User: The target is a DUF86 domain-containing protein from Actinomycetota.

Target sequence: MRADTQLLDDVLAASAAIESHLTRGTLADGLVFDAVRVRLSEIGEAVKDIDPTLLANEPDIPWIDVARMRDHLAHRYFDTDHAIVSATVEYDLPPLIAAVQRLKTSGQN

Starting nanobody sequence: QLQLVESGGGLVQAGGSMRLSCAASRNIEYYSVGWHRQAPGKQRELVAKIFLDKEDYADSVKGRFTISRDNTKNTVYLQMNSLKVEDTAVYYCAAGSGLRLGDYWGQGTQVTVSS

The two are predicted to dock like this:
């Protein structure tokens, strides 16, 4: 489906933007942190619109929590957002990127 | 290293209630935490998960089980009501950094529901 392909590309583009932001500084820098936070929220919004039956092909990814990213990051205090952003970038983003790349290959058929 | 120790399991009659506890060795406020179970001859399945203030449940337990936590005690709870024989399993506490579970596991506690 072309719409799902574009949404998967949007996830990869936002992920690449996160990597680019982190070459310019660290999450301790407020400007870098805000840019990464925006990109994670964009990833979550894109995932909300992807066909769940496609996402089910990658069951190890917590798609429900990825889709909730904007809500998770709007939760409350700066320290809470910082902990979530740091853990997501370090632990969740790499397997998410790989899963999305696999889904794009499967979706081309 | 995060250590998780379950307690509260045992024998209960069908229709009864039981509360499981999972004590963590340090603060778990920013962890995904939850409960899995494994019945004999079956694969381990997610029962309930909590991350911040968001709770998720397997369809088979919705309305009967409630996950909660007390961050001041570093403890996660699973309140199980209206228990059925098919709820019989070893229940495992799990936690993970970020959005996923499975980085850390407890030893498990047996829950047996008799008819």
């Amino acid at each position: 489906m072309r719409a799902d392909t574009q949404l998967l590309d949007d996830v990869l583009a936002a992920s690449a933007a996160i990597e680019s932001h982190l070459t310019r500084g660290t999450l301790a820098d407020g400007l870098v942190f805000d840019a990464v936070r925006v990109r994670l929220s964009e990833i979550g919004e894109a995932v909300k619109d992807i066909d769940p039956t496609l996402l089910a092909n990658e069951p190890d990814i917590p798609w429900i929590d990825v889709a909730r990213m904007r809500d998770h990051l709007a939760h409350r205090y700066f320290d809470t957002d910082h902990a979530i952003v740091s853990a997501t970038v370090e632990y969740d983003l790499p397997p998410l990127i790989a899963a999305v790349q696999r889904l794009k290959t499967s979706g081309q058929n | 290293q995060l250590q998780l120790v379950e307690s509260g399991g045992g024998l209960v009659q069908a229709g009864g209630s039981m509360r499981l506890s999972c004590a963590a060795s340090r603060n778990i406020e920013y962890y995904s935490v939850g409960w899995h179970r494994q019945a004999p001859g079956k694969q381990r399945e997610l029962v309930a998960k909590i991350f911040l203030d968001k709770e998720d449940y397997a369809d088979s337990v919705k309305g009967r089980f409630t996950i909660s936590r007390d961050n001041t005690k570093n403890t996660v709870y699973l309140q199980m009501n209206s228990l059925k024989v098919e709820d019989t399993a070893v229940y495992y506490c799990a936690a993970g950094s970020g959005l996923r579970l499975g980085d850390y596991w407890g030893q498990g506690t047996q829950v047996t529901v008799s008819s």

All structures and binding effects here, however plausible, are predictions rather than measurements.

Is S97E, in the binder's CDR3, likely to harm binding?

Expert: No, it is predicted to help, and it becomes the baseline. Ser97 rests against the target's Tyr91. Glutamate keeps that contact and adds a hydrogen bond, plausibly because it reaches farther and its carboxylate is a good acceptor.

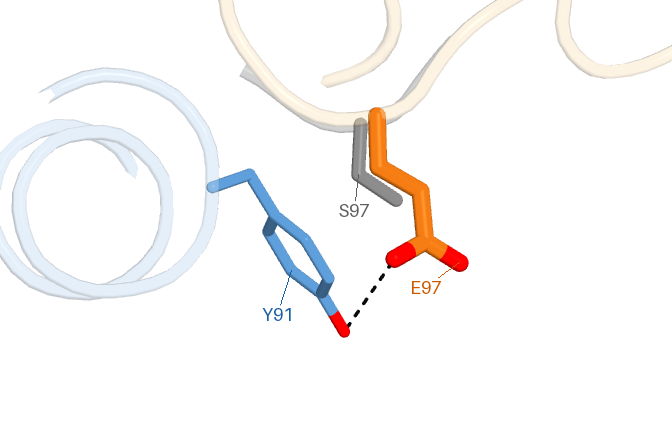
S97E beside target Tyr91, with the old side chain gray, the new one orange and the target residue blue. In every panel, a dashed line is a polar contact in that particular model; the text counts only contacts that most of the models share.

User: How does S32M in CDR1 look for binding?

Expert: Promising: predicted binding improves, so Met32 joins Glu97 in the baseline. Serine has no consistent partner, whereas the long, flexible methionine reaches target Asp65 and may fill a gap. The binder's Phe51 also gains contact with target Ile84, while Glu97 loses its hydrogen bond and Leu99 and Arg100 lose contact with target Pro62.

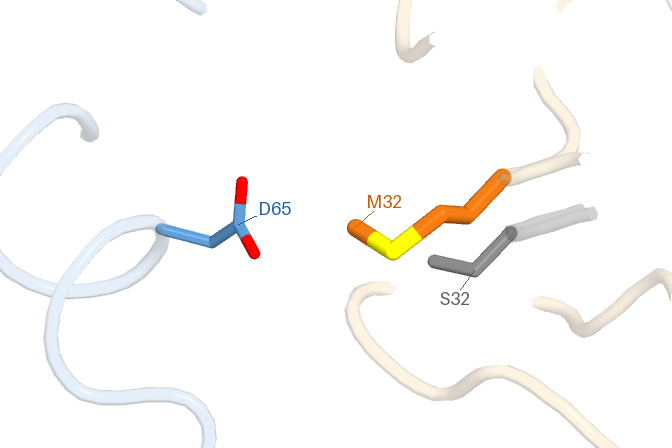
S32M beside target Asp65.

User: Does L52E in CDR2 improve affinity?

Expert: No, predicted affinity drops sharply, and Leu52 stays. Leucine lies against the target's His72, Arg76 and Ile84, but the variant has no reliable placement. Burying a charge beside Ile84 probably costs more than any attraction to Arg76 repays.

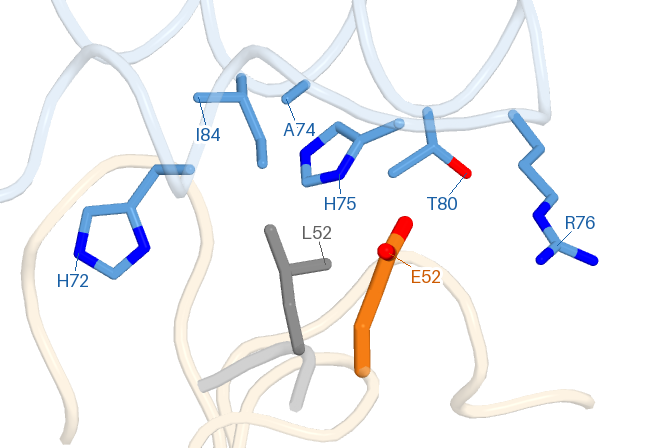
L52E among target residues including His72, Arg76 and Ile84.

User: Is the D56E variant, also in CDR2, a stronger binder?

Expert: No, it is predicted to be far weaker, and the baseline holds. Asp56 forms a salt bridge with target Arg68 while sitting near the like-charged target Asp65. With glutamate, no convincing complex emerges, suggesting that the carboxylate's position matters as well as its charge.

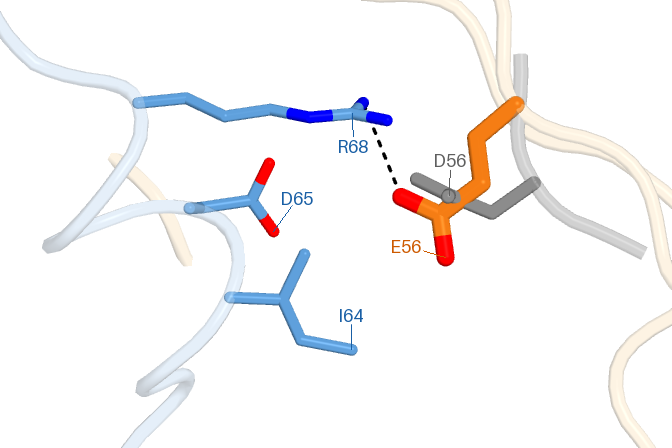
D56E with target Ile64, Asp65 and Arg68.

User: Is M32L in CDR1 likely to be harmful?

Expert: Yes, the predicted harm is large, so Met32 remains. Methionine lies against target Asp65, while leucine leaves the binding mode uncertain. Both are hydrophobic, so leucine's shorter, branched shape may be the problem.

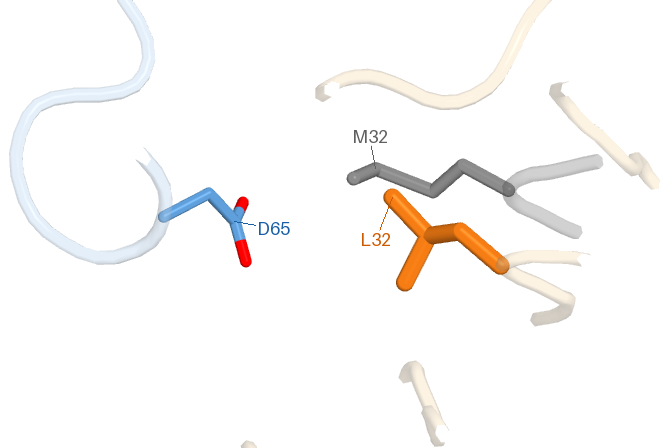
M32L beside target Asp65.

User: How does E97Q in CDR3 look?

Expert: Poor: computed binding deteriorates, and Glu97 stays. Both side chains touch target Tyr91, though the binder's Lys54 loses contact with target Arg68. Their similar shapes suggest that the charge helps, but the local contacts do not show how.

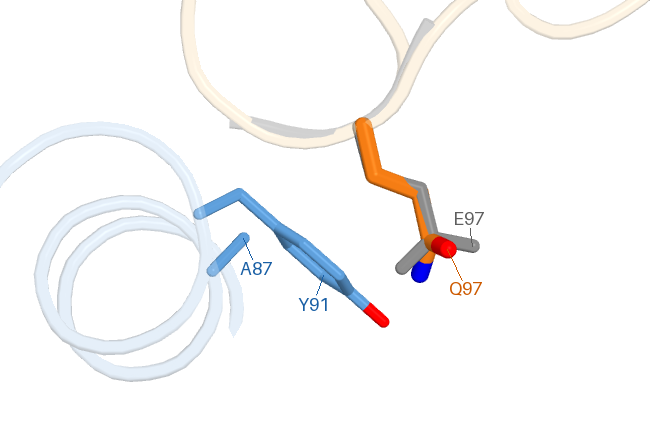
E97Q with target Ala87 and Tyr91.

User: Does F51S in CDR2 raise affinity?

Expert: No, modelled affinity falls steeply, so Phe51 is kept. Its ring sits against the target's His72 and Ile84. Small, polar serine probably cannot cover that surface, and the variant finds no dependable fit.

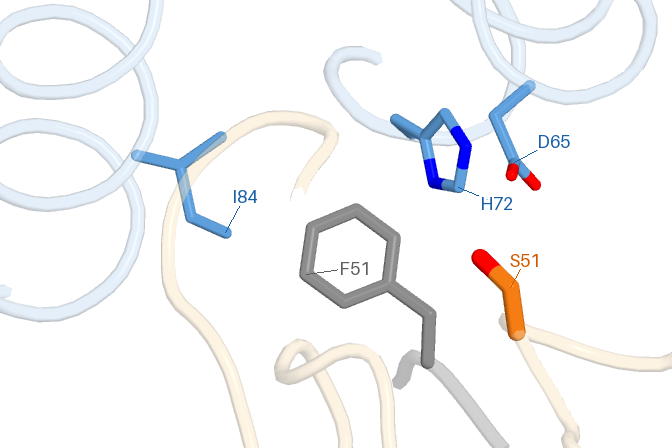
F51S with target Asp65, His72 and Ile84.

User: Does E29L in CDR1 make a stronger binder?

Expert: No, it is predicted to make a much weaker one, and Glu29 stays. Glutamate only grazes target Thr80, yet the leucine variant cannot be placed reliably. That faint contact does not explain so large a loss.

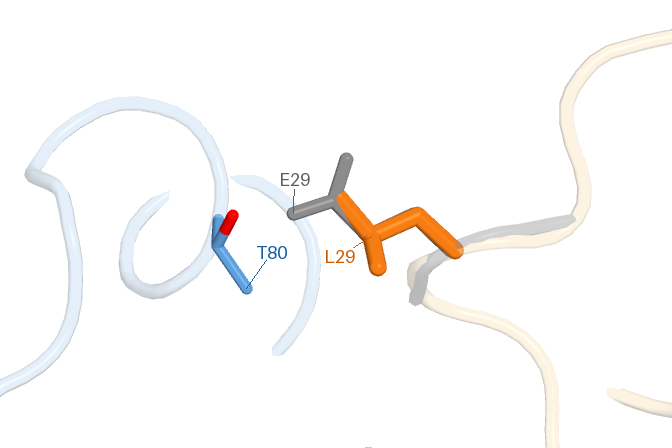
E29L overlaid on the baseline's pose, with target Thr80.

User: Is E55Y in CDR2 likely to hurt binding?

Expert: No, it is predicted to be about neutral, and the baseline keeps Glu55. Glutamate just brushes target Arg68, and tyrosine has no lasting contact, so this position seems peripheral. The binder's Lys49 comes near the like-charged Arg68, with no evident net cost.

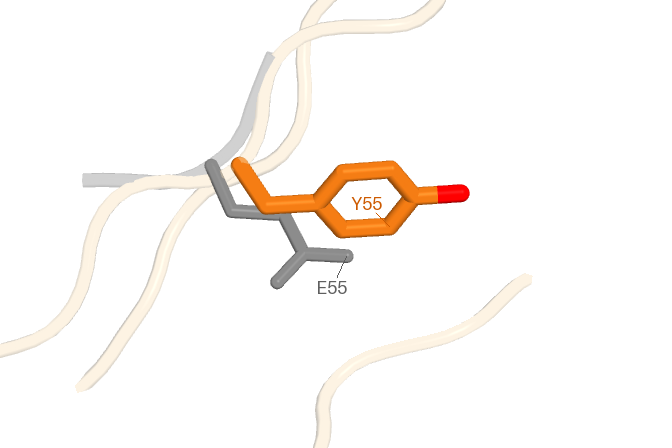
E55Y, with no target residue close enough to draw.

User: How does L99Y in CDR3 look for binding?

Expert: Very poor in the predictions, so Leu99 stays. Leucine nestles among the target's Asp65, Val66, Met69 and Asp92, with a backbone hydrogen bond to Asp92. Tyrosine yields no settled complex, perhaps because its ring is too large for this partly hydrophobic site.

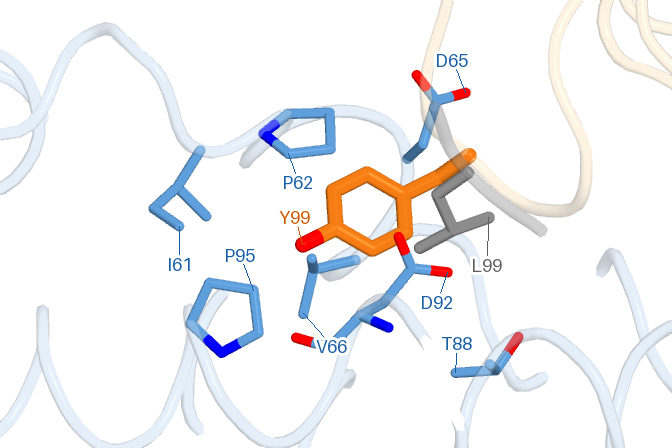
L99Y overlaid on the baseline's pose, with target residues including Asp65, Val66 and Asp92.

User: Does E97L in CDR3 improve affinity?

Expert: No, expected affinity drops, and the substitution is set aside. Glutamate's contact with target Tyr91 gives way to a glancing touch on target Ala87. Hydrophobicity alone apparently does not secure the contact with tyrosine.

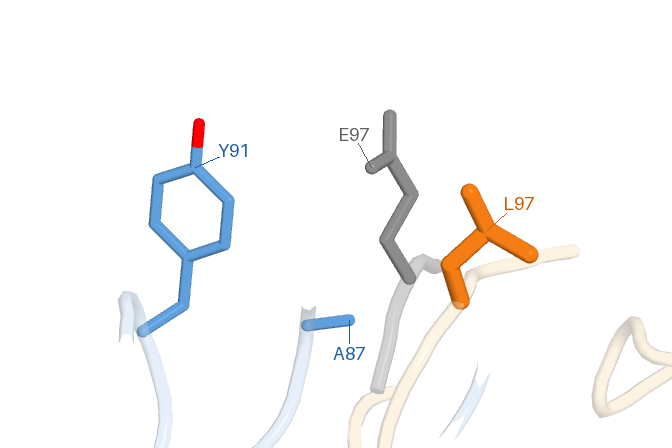
E97L with target Ala87 and Tyr91.

User: Is the D56P variant in CDR2 a stronger binder?

Expert: No, it is modelled as far weaker, so Asp56 remains. The variant has no clear binding mode. Proline cannot form the salt bridge to target Arg68, and its ring may also distort the binder's backbone.

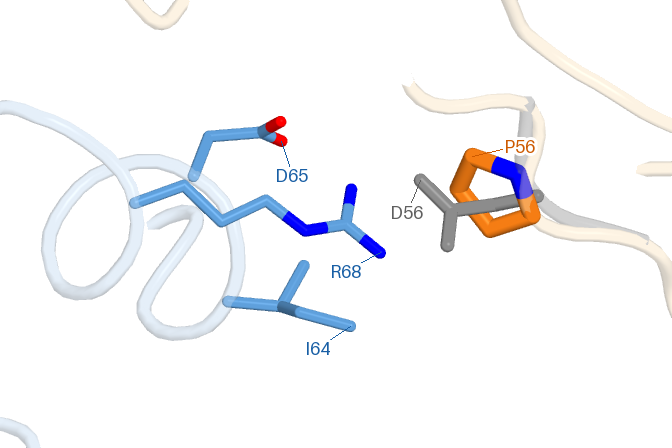
D56P overlaid on the baseline's pose, with target Ile64, Asp65 and Arg68.

User: Is E97Y in CDR3 likely to be harmful?

Expert: Yes, severely so by prediction, and Glu97 stays. Glutamate fits against target Tyr91, while the variant has no trustworthy placement. Two tyrosines can stack, but here the added bulk may compound the loss of charge.

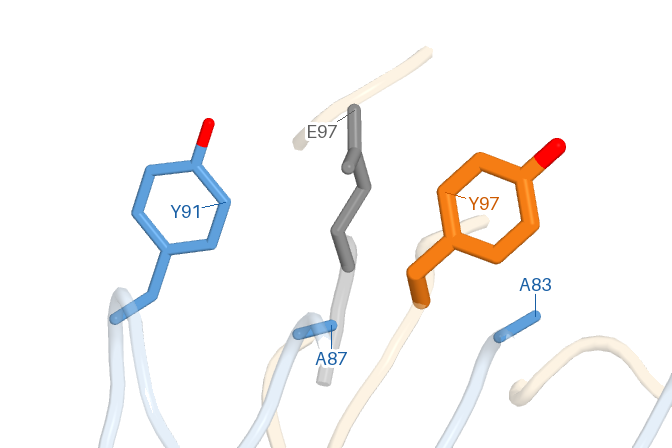
E97Y with target Ala83, Ala87 and Tyr91.

User: How does L99R in CDR3 look?

Expert: Poor: predicted binding deteriorates greatly, and Leu99 is retained. The target's Asp65 and Asp92 could attract arginine, yet no well-defined complex forms. Leucine also touches target Val66 and Met69, which probably suit a compact, nonpolar partner better than either arginine or tyrosine.

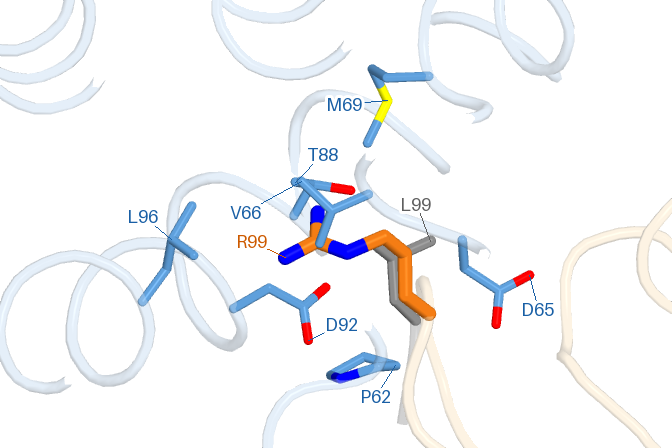
L99R overlaid on the baseline's pose, with target residues including Asp65, Val66, Met69 and Asp92.

User: Does Y30A in CDR1 improve affinity?

Expert: Yes, predicted affinity improves, and this step adds Ala30 to the baseline. Tyrosine leans on the target's Thr80 and Ala83, while alanine keeps only Thr80. The contacts alone do not explain the gain, though removing a bulky ring may let the loop settle more easily.

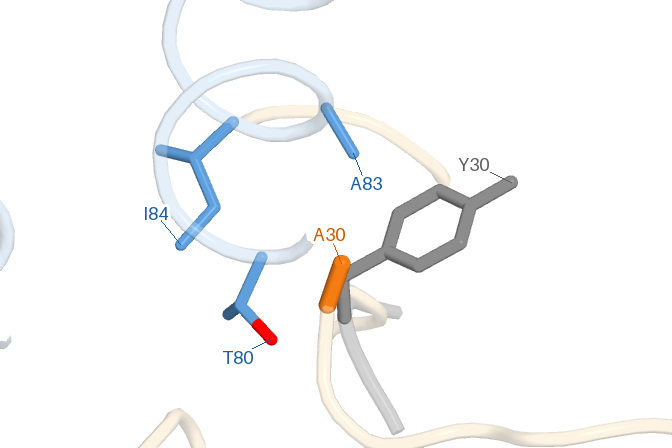
Y30A with target Thr80, Ala83 and Ile84.

User: Is the M32Y variant in CDR1 a stronger binder?

Expert: No, it is computed to be much weaker, so Met32 stays. Tyrosine keeps the contact with target Asp65 and even adds hydrogen bonds to it and to target His72. Those bonds may not repay the cost of displacing water and accommodating a rigid ring. As with leucine, methionine's slim, flexible shape seems hard to replace.

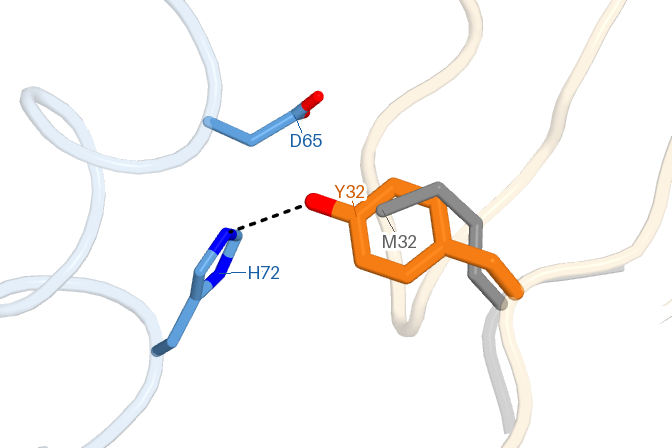
M32Y with target Asp65 and His72.

User: Is R100I in CDR3 likely to harm binding?

Expert: Yes, the predicted loss is large, and Arg100 remains. In this baseline arginine lies against target Tyr91, whereas isoleucine leaves the complex unresolved. A short, branched side chain may lack the reach, and it also removes a positive charge near the target's acidic Asp60 and Asp92.

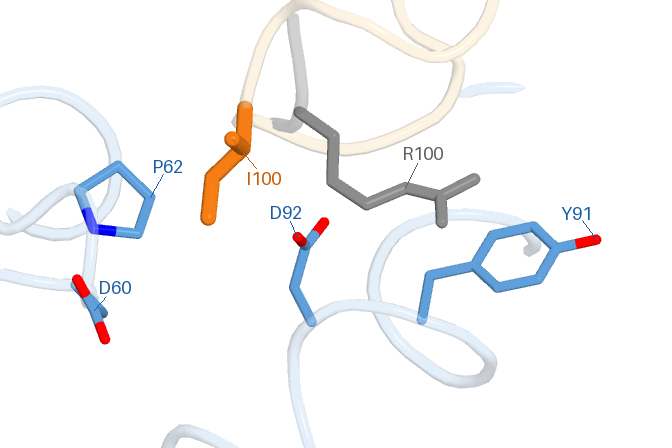
R100I overlaid on the baseline's pose, with target Asp60, Pro62, Tyr91 and Asp92.

User: How does D56E in CDR2 look now that the baseline carries Ala30?

Expert: Poor: modelled binding deteriorates, though less severely than before, and Asp56 stays. Glutamate loses the salt bridge to target Arg68 but remains near target Asp65. The extra methylene appears to sacrifice the attraction while keeping the repulsion.

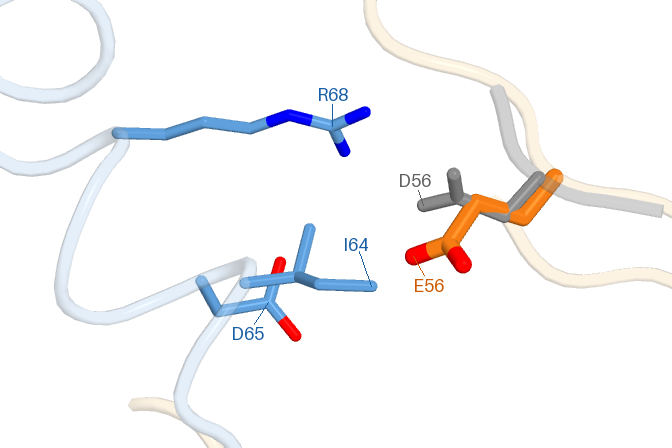
D56E with target Ile64, Asp65 and Arg68.

User: Which design is best overall?

Expert: The one combining S97E, S32M and Y30A. It is predicted to bind far better than the start, with a confidently modelled interface.

Final sequence: QLQLVESGGGLVQAGGSMRLSCAASRNIEAYMVGWHRQAPGKQRELVAKIFLDKEDYADSVKGRFTISRDNTKNTVYLQMNSLKVEDTAVYYCAAGEGLRLGDYWGQGTQVTVSS

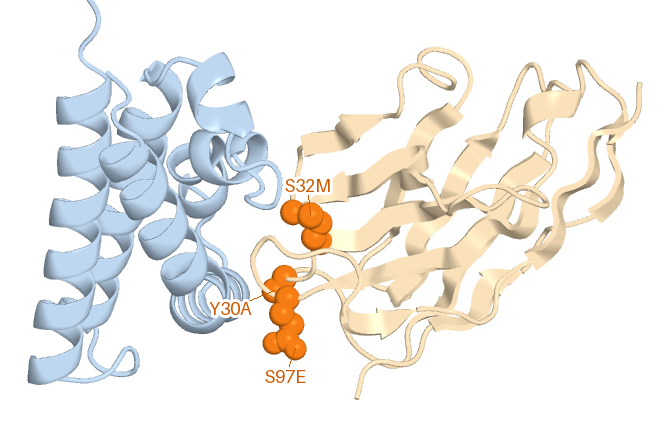
The final complex, with the target pale blue, the binder pale orange and the side chains from Y30A, S32M and S97E as orange spheres.

User: What does this target want from a binder?

Expert: The predictions favor well-fitted hydrophobic side chains on two patches of a mostly helical surface. The binder's Phe51 and Leu52 cover target His72 and Ile84, and its Leu99 sits against target Val66 and Met69, with a backbone hydrogen bond to target Asp92.

Around the target's Asp65 and Arg68, they favor precise reach and charge. The binder's flexible Met32 touches Asp65 and its Lys49 forms a salt bridge there, while its short Asp56 pairs with Arg68 and its Lys54 rests alongside. Target Tyr91 is best met by the binder's long, charged Glu97 and Arg100. Small Ala30 suffices beside target Thr80, and binder position 55 tolerates tyrosine.

In the binder, they argue against serine at 51, glutamate at 52, arginine or tyrosine at 99, leucine or tyrosine at 32, and glutamate or proline at 56. They also disfavor the uncharged replacements tried at 97, 100 and even the lightly engaged 29. Extra hydrogen bonds alone do not ensure better predicted binding, since the side chain that makes them apparently has to fit as well.